# Reading a Binding Site Through Its Edits: A Minibinder Against UPF0102 Protein KKC94_04415

How does a small protein hold a surface that is both greasy and positively charged? The target is UPF0102 protein KKC94_04415, from a candidate-phyla bacterium. At the site studied here, one of its helices presents Trp9, Phe17, Arg16 and Arg21, and a nearby strand presents Leu102, Lys106, His107, Leu108 and Phe110. A binder has to cover the oily side chains without leaving the charged ones poorly matched.

The binder is a 94-residue minibinder. Each step edits the parent, meaning the best design so far, and an edit is carried forward only if it improves on that parent. Structures and outcomes alike are computed, not measured, so whether any of these designs really binds is unknown.

Target sequence: MEKHEFGLWAEEQACRFLEARGMRVLERRVRFREGEIDVICEGPDGRLLFVEVKGRRSAEFGDVVESLTTQKVRRTRRAIWRWREASGDRRPGRMAFLGLELMPNKHLKFHFHDF

Starting binder sequence: RATKIGDDLSLNQFAQLSAFIAKFEPKDVTIIDAKLIRFERLSDKKALATVRATDQFGRITIFDVDVTLISGDTLRLALYRDGELLGTVDVPAE

The predicted pose of the binder on its target:
Amino acid sequence: MEKHEFGLWAEEQACRFLEARGMRVLERRVRFREGEIDVICEGPDGRLLFVEVKGRRSAEFGDVVESLTTQKVRRTRRAIWRWREASGDRRPGRMAFLGLELMPNKHLKFHFHDF
Amino acid sequence: RATKIGDDLSLNQFAQLSAFIAKFEPKDVTIIDAKLIRFERLSDKKALATVRATDQFGRITIFDVDVTLISGDTLRLALYRDGELLGTVDVPAE
């Protein structure tokens, strides 16, 4: 599976994971000059969740959660502000991280953290 | 073009199988861990596979998969749970 194809697959799996937890996916791959949001969804309580999705295919990449950086968080917050401005959506929301590990021994694991 | 089934699923084939399994999750259930625990080639055209899936509650479900090479470019995966056919998905043979 090529890198681009894997990224699309990982995003699709992330959306399925979120939907199984009662989320409704509103938008995907939202991009602005200031930053980007991988998935925007609405929880069953009506609150928003802004999700960073990261797929990995090797245990050599280490801890998927540790891939979050201060700069990445800042960029995502800027993109959220831009999205709220463009959409007019003022619902309360939180950021989240969803990691997917697809290992060579045919093992798939999910790691989910909200902030 | 494939003339026979290999000795294992490719990583891409497993990824597509995992996506297909997720479609049959009950309401309120999310698979958080899926592992191919068996692959047994029966012939050039047929194999059996087994996936162990763990949900968010720690419950384990075993899926059996009949694998058939139906053409030089297509592998058909028939997904079973507790002997019941849930559905089929066609994936690239290579």
């Amino acid at each position: 599976m090529e890198k681009h194809e894997f990224g699309l697959w990982a995003e699709e799996q992330a959306c399925r994971f979120l939907e199984a937890r009662g989320m409704r996916v509103l938008e995907r791959r939202v991009r602005f000059r200031e930053g980007e949001i991988d998935v925007i969804c609405e929880g069953p309580d009506g609150r928003l969740l802004f999700v960073e999705v990261k797929g990995r295919r090797s245990a050599e990449f280490g801890d998927v959660v540790e891939s979050l950086t201060t700069q990445k968080v800042r960029r995502t917050r800027r993109a959220i502000w831009r999205w709220r401005e463009a959409s007019g959506d003022r619902r309360p929301g939180r950021m989240a991280f969803l990691g997917l590990e697809l290992m060579p021994n045919k093992h798939l694991k999910f790691h989910f953290h909200d902030f | 073009r494939a003339t026979k089934i290999g000795d294992d699923l490719s990583l891409n084939q497993f990824a597509q199988l995992s996506a297909f399994i997720a479609k049959f999750e009950p309401k309120d259930v999310t698979i958080i861990d899926a592992k191919l625990i068996r692959f047994e080639r029966l012939s050039d055209k047929k194999a059996l596979a087994t996936v162990r899936a763990t949900d968010q509650f720690g419950r384990i479900t075993i899926f059996d998969v009949d694998v058939t090479l139906i053409s030089g470019d297509t592998l058909r995966l028939a997904l079973y749970r507790d002997g019941e056919l849930l559905g089929t998905v066609d994936v690239p043979a290579e």

## Step 1: Position 11

Q: The edit is valine in place of Leu11, on the binder's first helix. The parent has no reliably predicted placement on the target, so Leu11 has no contacts to name. What happens to predicted binding?

A: It gets weaker, and the parent stays. Valine is a smaller greasy residue, but the variant has no dependable placement either, so contacts cannot explain the result.

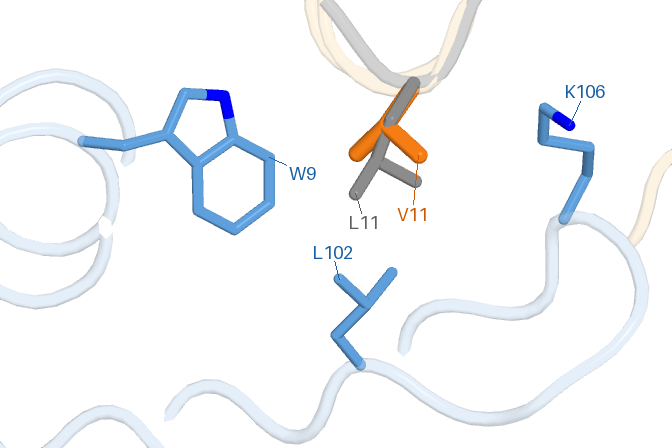
Valine in place of Leu11, with the old side chain gray, the new one orange and the target's Trp9, Leu102 and Lys106 blue; the old binder is laid onto the new pose. Throughout, dashed lines are the polar contacts of just the one model drawn; some don't hold up in repeat predictions, and the text doesn't count them.

## Step 2: Positions 15 and 32

Q: Two edits come together: tyrosine in place of Ala15, on the first helix, and leucine in place of Ile32, on the first strand. Neither old residue has a dependable contact. Is the binder predicted to be improved?

A: It appears not; binding is expected to worsen, and the parent is kept. The placement remains unsettled, so neither edit can be singled out.

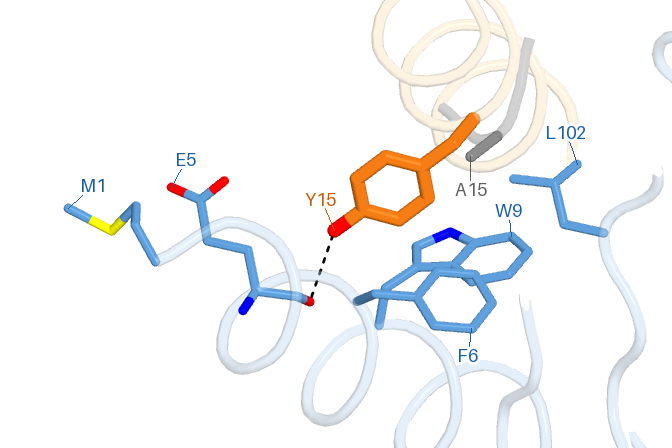
Tyrosine in place of Ala15, near the target's Met1, Glu5, Phe6, Trp9 and Leu102.

## Step 3: Position 22

Q: The edit is leucine in place of Ala22, towards the end of the first helix, again with no contact that can be trusted beforehand. What does it do to the binder's predicted affinity?

A: Raises it, by a large margin. The complex now has a confident predicted placement, with Leu22 against the target's Phe110. A larger greasy side chain probably suits that aromatic neighbour better than alanine. Leu22 joins the parent.

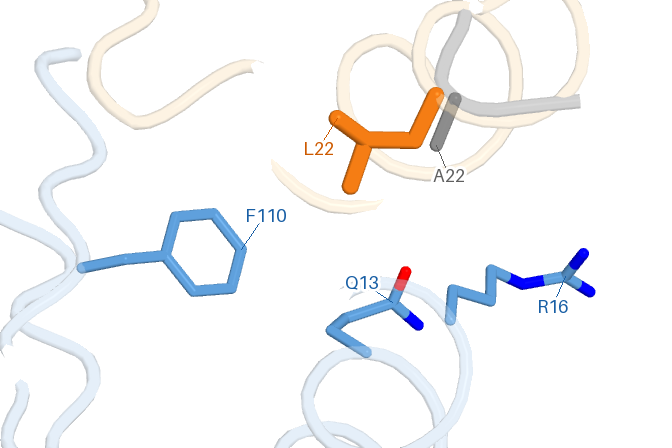
Leucine in place of Ala22, near the target's Gln13, Arg16 and Phe110.

## Step 4: Positions 35 and 36

Q: The edits are leucine in place of Lys35 and isoleucine in place of Leu36, both on the first strand. Lys35 lies against the target's His107; Leu36 packs against Lys106 and shares a backbone-to-backbone hydrogen bond with it. Will the pair let the binder engage the target more strongly?

A: No, far less strongly, by prediction. The confident placement is gone, and both sets of contacts with it. Losing lysine's charge and polarity may matter, but the two edits are not separated. The parent is unchanged.

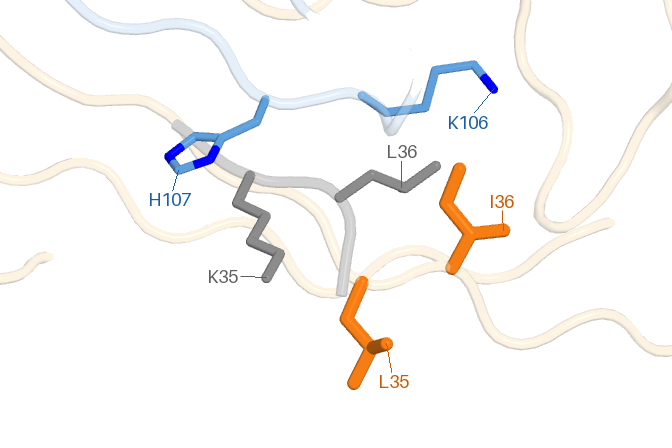
Leucine in place of Lys35 and isoleucine in place of Leu36, near the target's Lys106 and His107, with the variant laid onto the earlier design's pose.

## Step 5: Position 32

Q: The edit is valine in place of Ile32, whose backbone hydrogen-bonds with the backbone of the target's Phe110. What verdict would you give it for predicted binding?

A: Neutral; binding is about flat. Val32 keeps the same backbone bond, and the two side chains are similarly greasy, which probably explains the small effect. With no gain, Ile32 stays.

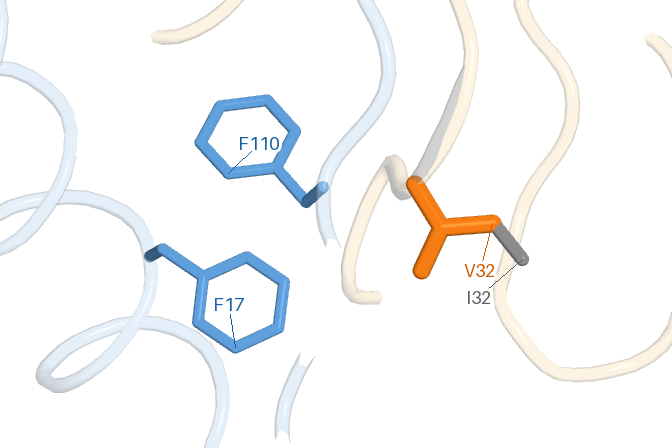
Valine in place of Ile32, near the target's Phe17 and Phe110.

## Step 6: Positions 12 and 15

Q: The edits are tryptophan in place of Asn12 and phenylalanine in place of Ala15, both on the first helix. Asn12 packs against the target's Met1, and Ala15 against its Trp9 and Leu102. Might this variant be expected to bind more poorly?

A: Yes, poorer binding is expected, and the parent holds. Trp12 still meets Met1, while Phe15 reaches Met1, Phe6, Trp9 and Leu102. Yet the binder's Leu11 loses Lys106 and its Lys23 loses Arg16. The added bulk may disturb its neighbours; which edit is responsible is unclear.

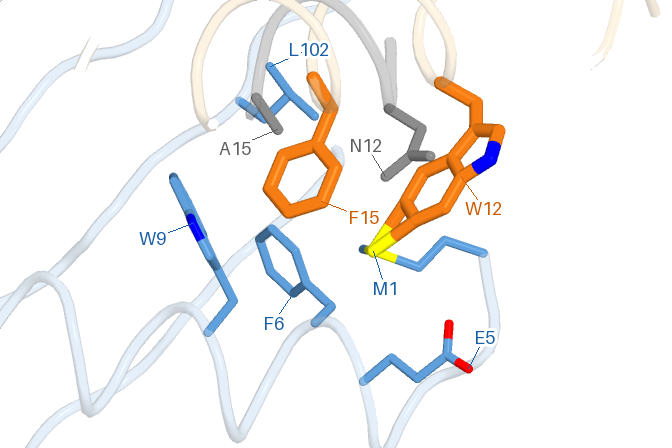
Phenylalanine in place of Ala15 and tryptophan in place of Asn12, near the target's Met1, Glu5, Phe6, Trp9 and Leu102.

## Step 7: Positions 11 and 14

Q: The edits are isoleucine in place of Leu11 and arginine in place of Phe14. Leu11 packs against the target's Leu102, Pro104 and Lys106; Phe14 covers Leu102, Lys106 and His107. What happens to predicted binding if we go with both?

A: It gets much weaker, and no contact at either position survives with confidence. Arginine brings positive charge towards a lysine, a plausible problem, though the isoleucine came along too. The parent remains.

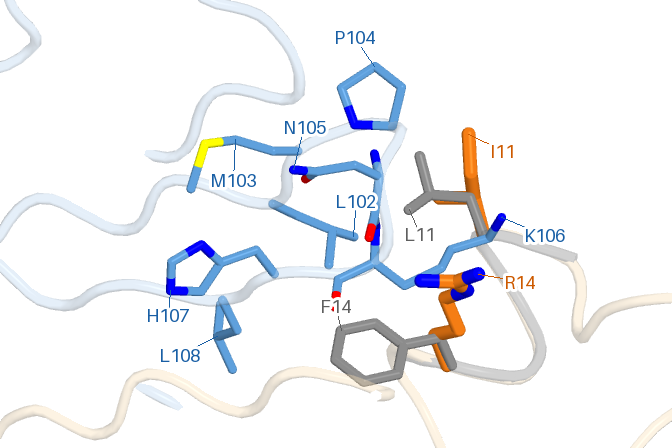
Isoleucine in place of Leu11 and arginine in place of Phe14, near the target's Leu102 to Leu108, with the variant laid onto the earlier design's pose.

## Step 8: Position 33

Q: The edit is asparagine in place of Asp33, on the first strand. Asp33 hydrogen-bonds to the target's His107 and packs against it. Is the binder improved, by prediction?

A: It appears not; binding worsens greatly. Asn33 has only faint contact with His107, Leu108 and Lys109, and the hydrogen bond is lost. Asparagine is close in size but uncharged, so the negative charge probably matters beside this basic stretch. Asp33 stays.

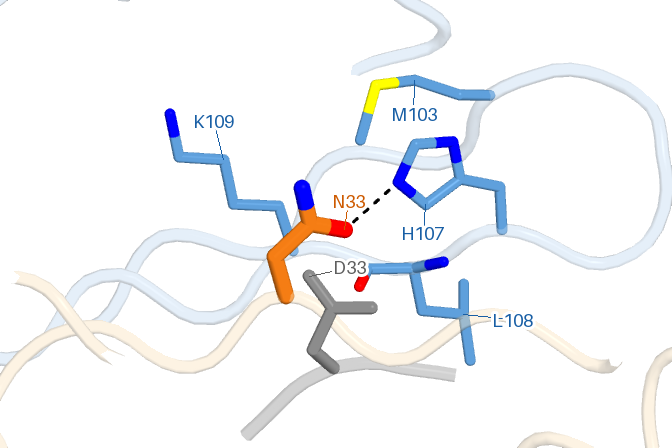
Asparagine in place of Asp33, near the target's Met103, His107, Leu108 and Lys109.

## Step 9: Positions 22 and 35

Q: The edits are aspartate in place of Leu22, which packs against the target's Phe110, and arginine in place of Lys35, which packs against His107. What do they do to predicted affinity?

A: Lower it, by a large margin. Arg35 keeps His107 and adds a hydrogen bond to it, but Asp22 loses Phe110 for a faint touch on Arg16. A charged side chain is a poor substitute for a greasy one against Phe110, a likely reason, though the edits came as a pair. Neither is kept.

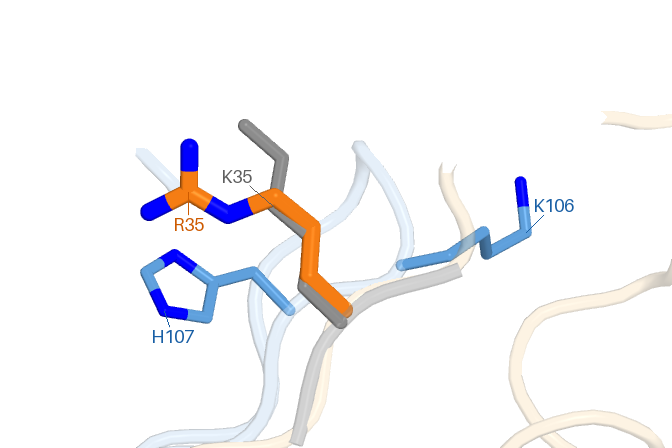
Arginine in place of Lys35, near the target's Lys106 and His107.

## Step 10: Positions 14 and 34

Q: The edits are serine in place of Phe14, which covers the target's Leu102, Lys106 and His107, and lysine in place of Ala34, whose backbone hydrogen-bonds with that of Leu108. Will they let the binder engage more strongly?

A: No, far less strongly, according to the prediction. The confident placement disappears. Serine is small and polar, so it probably cannot replace Phe14's greasy cover, but lysine's share is unknown. The parent stands.

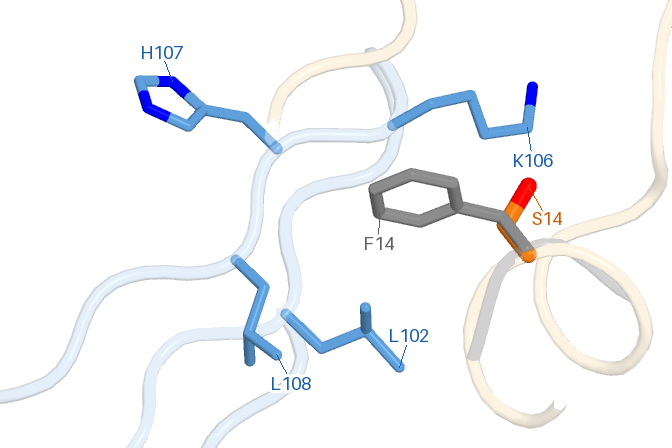
Serine in place of Phe14, near the target's Leu102, Lys106, His107 and Leu108, with the variant laid onto the earlier design's pose.

## Step 11: Positions 14 and 25

Q: The edits are arginine in place of Phe14, with the contacts just described, and leucine in place of Glu25, a loop residue with only a light touch on the target's Ala20. What verdict would you give them for predicted binding?

A: Unfavourable; binding goes down sharply, and no reliable placement remains. Arginine has now fared badly here with two different partners, which makes position 14 the likelier source without proving it. Phe14 and Glu25 stay.

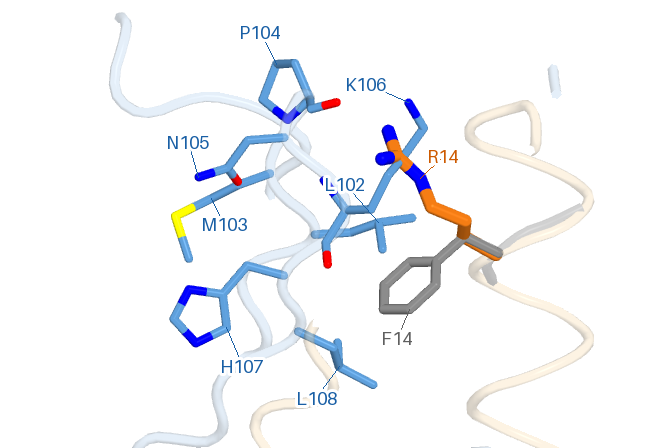
Arginine in place of Phe14, near the target's Leu102 to Leu108, with the variant laid onto the earlier design's pose.

## Step 12: Positions 19 and 34

Q: The edits are serine in place of Ala19, which lightly touches the target's Trp9 and Gln13, and isoleucine in place of Ala34, which has its backbone bond with Leu108. Might this variant be expected to bind more poorly?

A: No; it should bind better. Ile34 keeps the backbone bond and now packs against Leu108, while Ser19 adds a light touch on Arg16. Greasy contact at Leu108 is a likely contributor, but the pair is not separated. Both edits enter the parent.

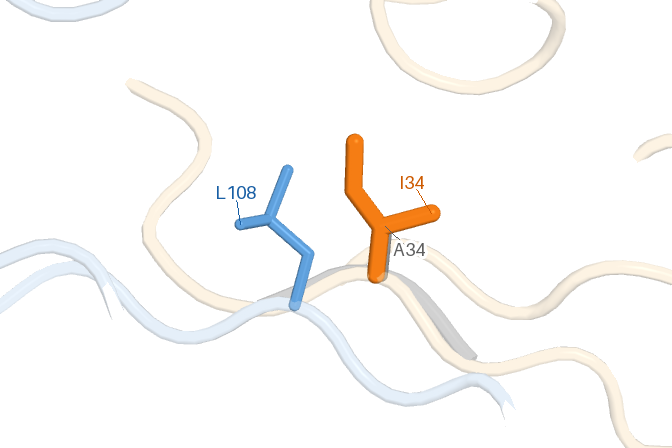
Isoleucine in place of Ala34, near the target's Leu108.

## Step 13: Positions 14 and 56

Q: The edits are leucine in place of Phe14, still covering the target's Leu102, Lys106 and His107, and leucine in place of Gln56, a loop residue with no steady contact. What happens to predicted binding?

A: It gets much weaker, with no confident placement left. Leucine is greasy but has no aromatic ring, so the ring itself may matter at position 14; the second edit leaves some doubt. The parent is retained.

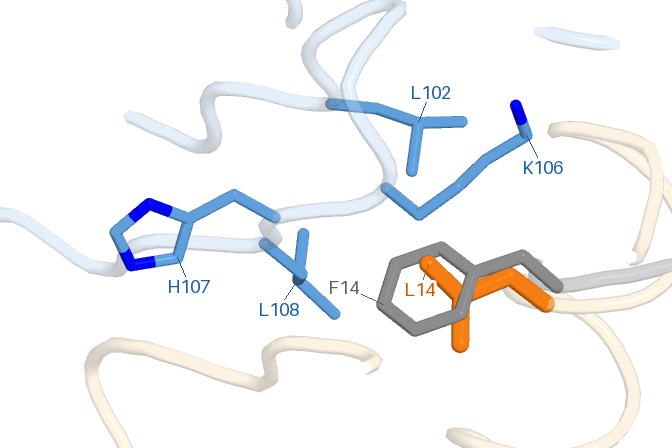
Leucine in place of Phe14, near the target's Leu102, Lys106, His107 and Leu108, with the variant laid onto the earlier design's pose.

## Step 14: Position 15

Q: The single edit is leucine in place of Ala15, which packs against the target's Trp9 and Leu102. Is the binder improved, by prediction?

A: It appears not; binding worsens. Leu15 meets Met1, Phe6 and Trp9, but contact with Leu102 is lost here and at Phe14, and Ile34 loses Leu108. The larger side chain probably crowds a place that suits alanine. Ala15 stays.

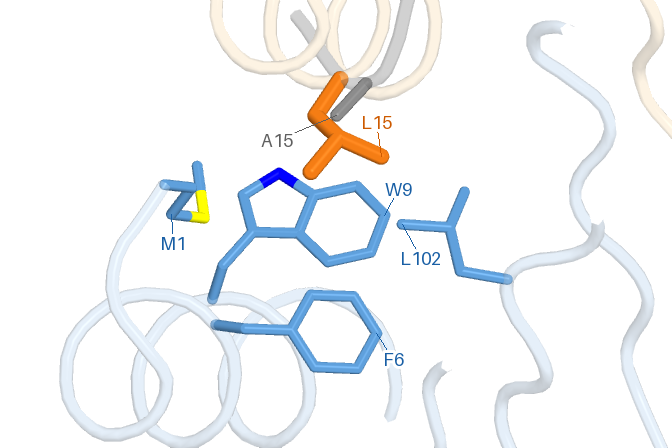
Leucine in place of Ala15, near the target's Met1, Phe6, Trp9 and Leu102.

## Step 15: Positions 28 and 30

Q: The edits are glycine in place of Asp28, which has no steady contact, and alanine in place of Thr30, which packs against the target's Phe17 and Arg21. Both lie in a loop. What do they do to predicted affinity?

A: Raise it. Ala30 keeps Phe17 and Arg21 and adds Ala20, Gly28 lightly touches Ala20, and the binder's Val29 gains a backbone-to-backbone hydrogen bond with that same residue. Smaller side chains may allow a closer fit, though the credit is shared. Both edits join the parent.

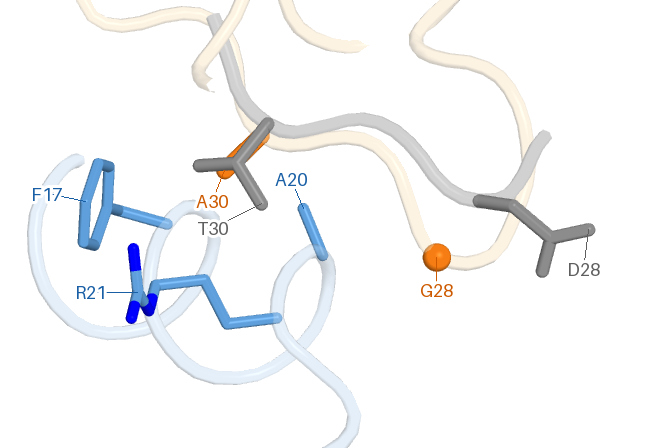
Alanine in place of Thr30 and glycine in place of Asp28, near the target's Phe17, Ala20 and Arg21.

## Step 16: Positions 19 and 31

Q: The edits are alanine in place of Ser19, which lightly touches the target's Trp9 and Gln13, and threonine in place of Ile31, which lightly touches Phe17 and Phe110. Will they let the binder engage more strongly?

A: No, less strongly, by prediction. The binder shifts on the target: Thr31 packs against Lys109 and hydrogen-bonds to His111, and Ala19 packs against Arg16. Meanwhile Leu11 loses Lys106, Phe14 loses Leu102 and Ala15 loses Trp9. The new contacts apparently do not repay the old, and neither edit can be blamed alone. The parent stays.

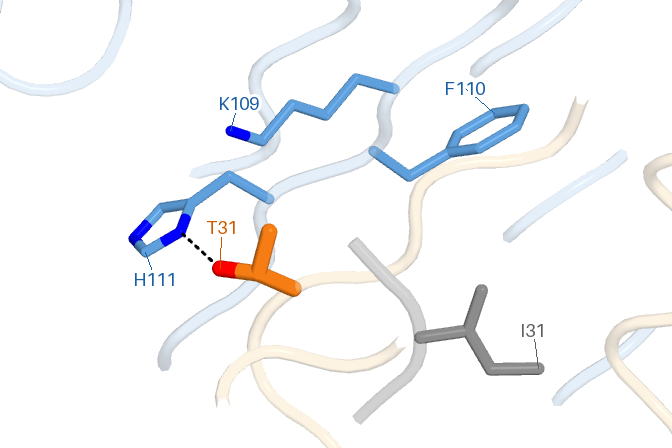
Threonine in place of Ile31, near the target's Lys109, Phe110 and His111, with the old binder laid onto the new pose.

## Step 17: Positions 15 and 40

Q: The edits are leucine in place of Ala15, which packs against the target's Trp9 and Leu102, and lysine in place of Glu40, a strand residue with no steady contact. What verdict would you give them for predicted binding?

A: Unfavourable; binding goes down. Leu15 reaches Met1, Phe6, Trp9 and Leu102, but Leu11 loses Lys106 and Ala30 loses Ala20. Lys40 still touches nothing steadily. Crowding by Leu15 is again a fair inference, since that edit also did poorly alone. Neither is carried forward.

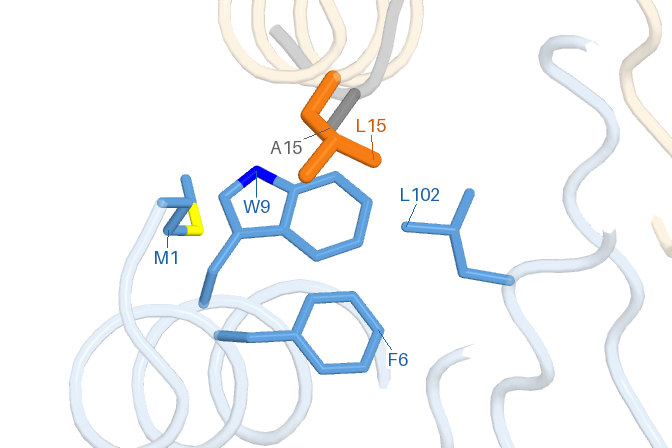
Leucine in place of Ala15, near the target's Met1, Phe6, Trp9 and Leu102.

## The best design, and what this target wants

The best design is the parent from step 15, carrying Leu22, Ser19, Ile34, Gly28 and Ala30. It is predicted to be far better than the start.

Final binder sequence: RATKIGDDLSLNQFAQLSSFILKFEPKGVAIIDIKLIRFERLSDKKALATVRATDQFGRITIFDVDVTLISGDTLRLALYRDGELLGTVDVPAE

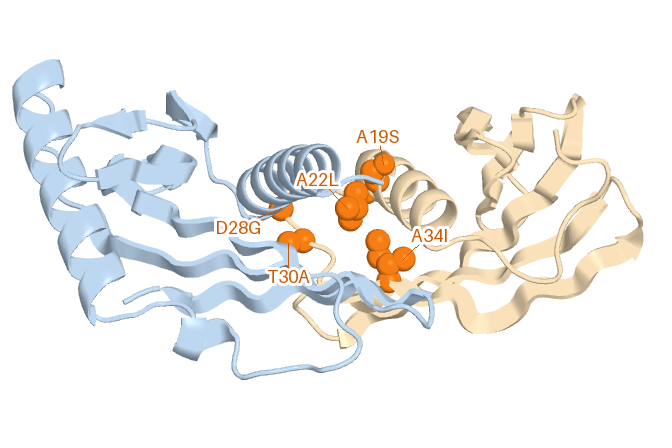
The whole final complex, with the target pale blue, the binder pale orange and the side chains that differ from the start as orange spheres.

The predictions favor a greasy first helix. Position 14 wants phenylalanine: arginine, serine and leucine all came with large losses, though always beside another edit. Position 22 wants a greasy side chain against the target's Phe110; leucine helped greatly on its own, while aspartate did badly in a pair. Position 15 should stay small, because leucine weakened predicted binding even alone, and the larger aromatics did no better in pairs. Leu11 also looks worth keeping, with less certainty.

On the binder's first strand, Asp33 carries the clearest polar demand: keep its negative charge by the target's His107. Position 32 accepts isoleucine or valine, and isoleucine at 34 appears to suit Leu108. Lys35 and Leu36 are best left alone, although their edits were never isolated. In the loop before the strand, glycine at 28 and alanine at 30 are favored as a pair beside the target's Ala20.

Above all, avoid judging an edit by the contacts it adds. Several variants here gained neighbours while loosening others, and were still predicted to bind less well.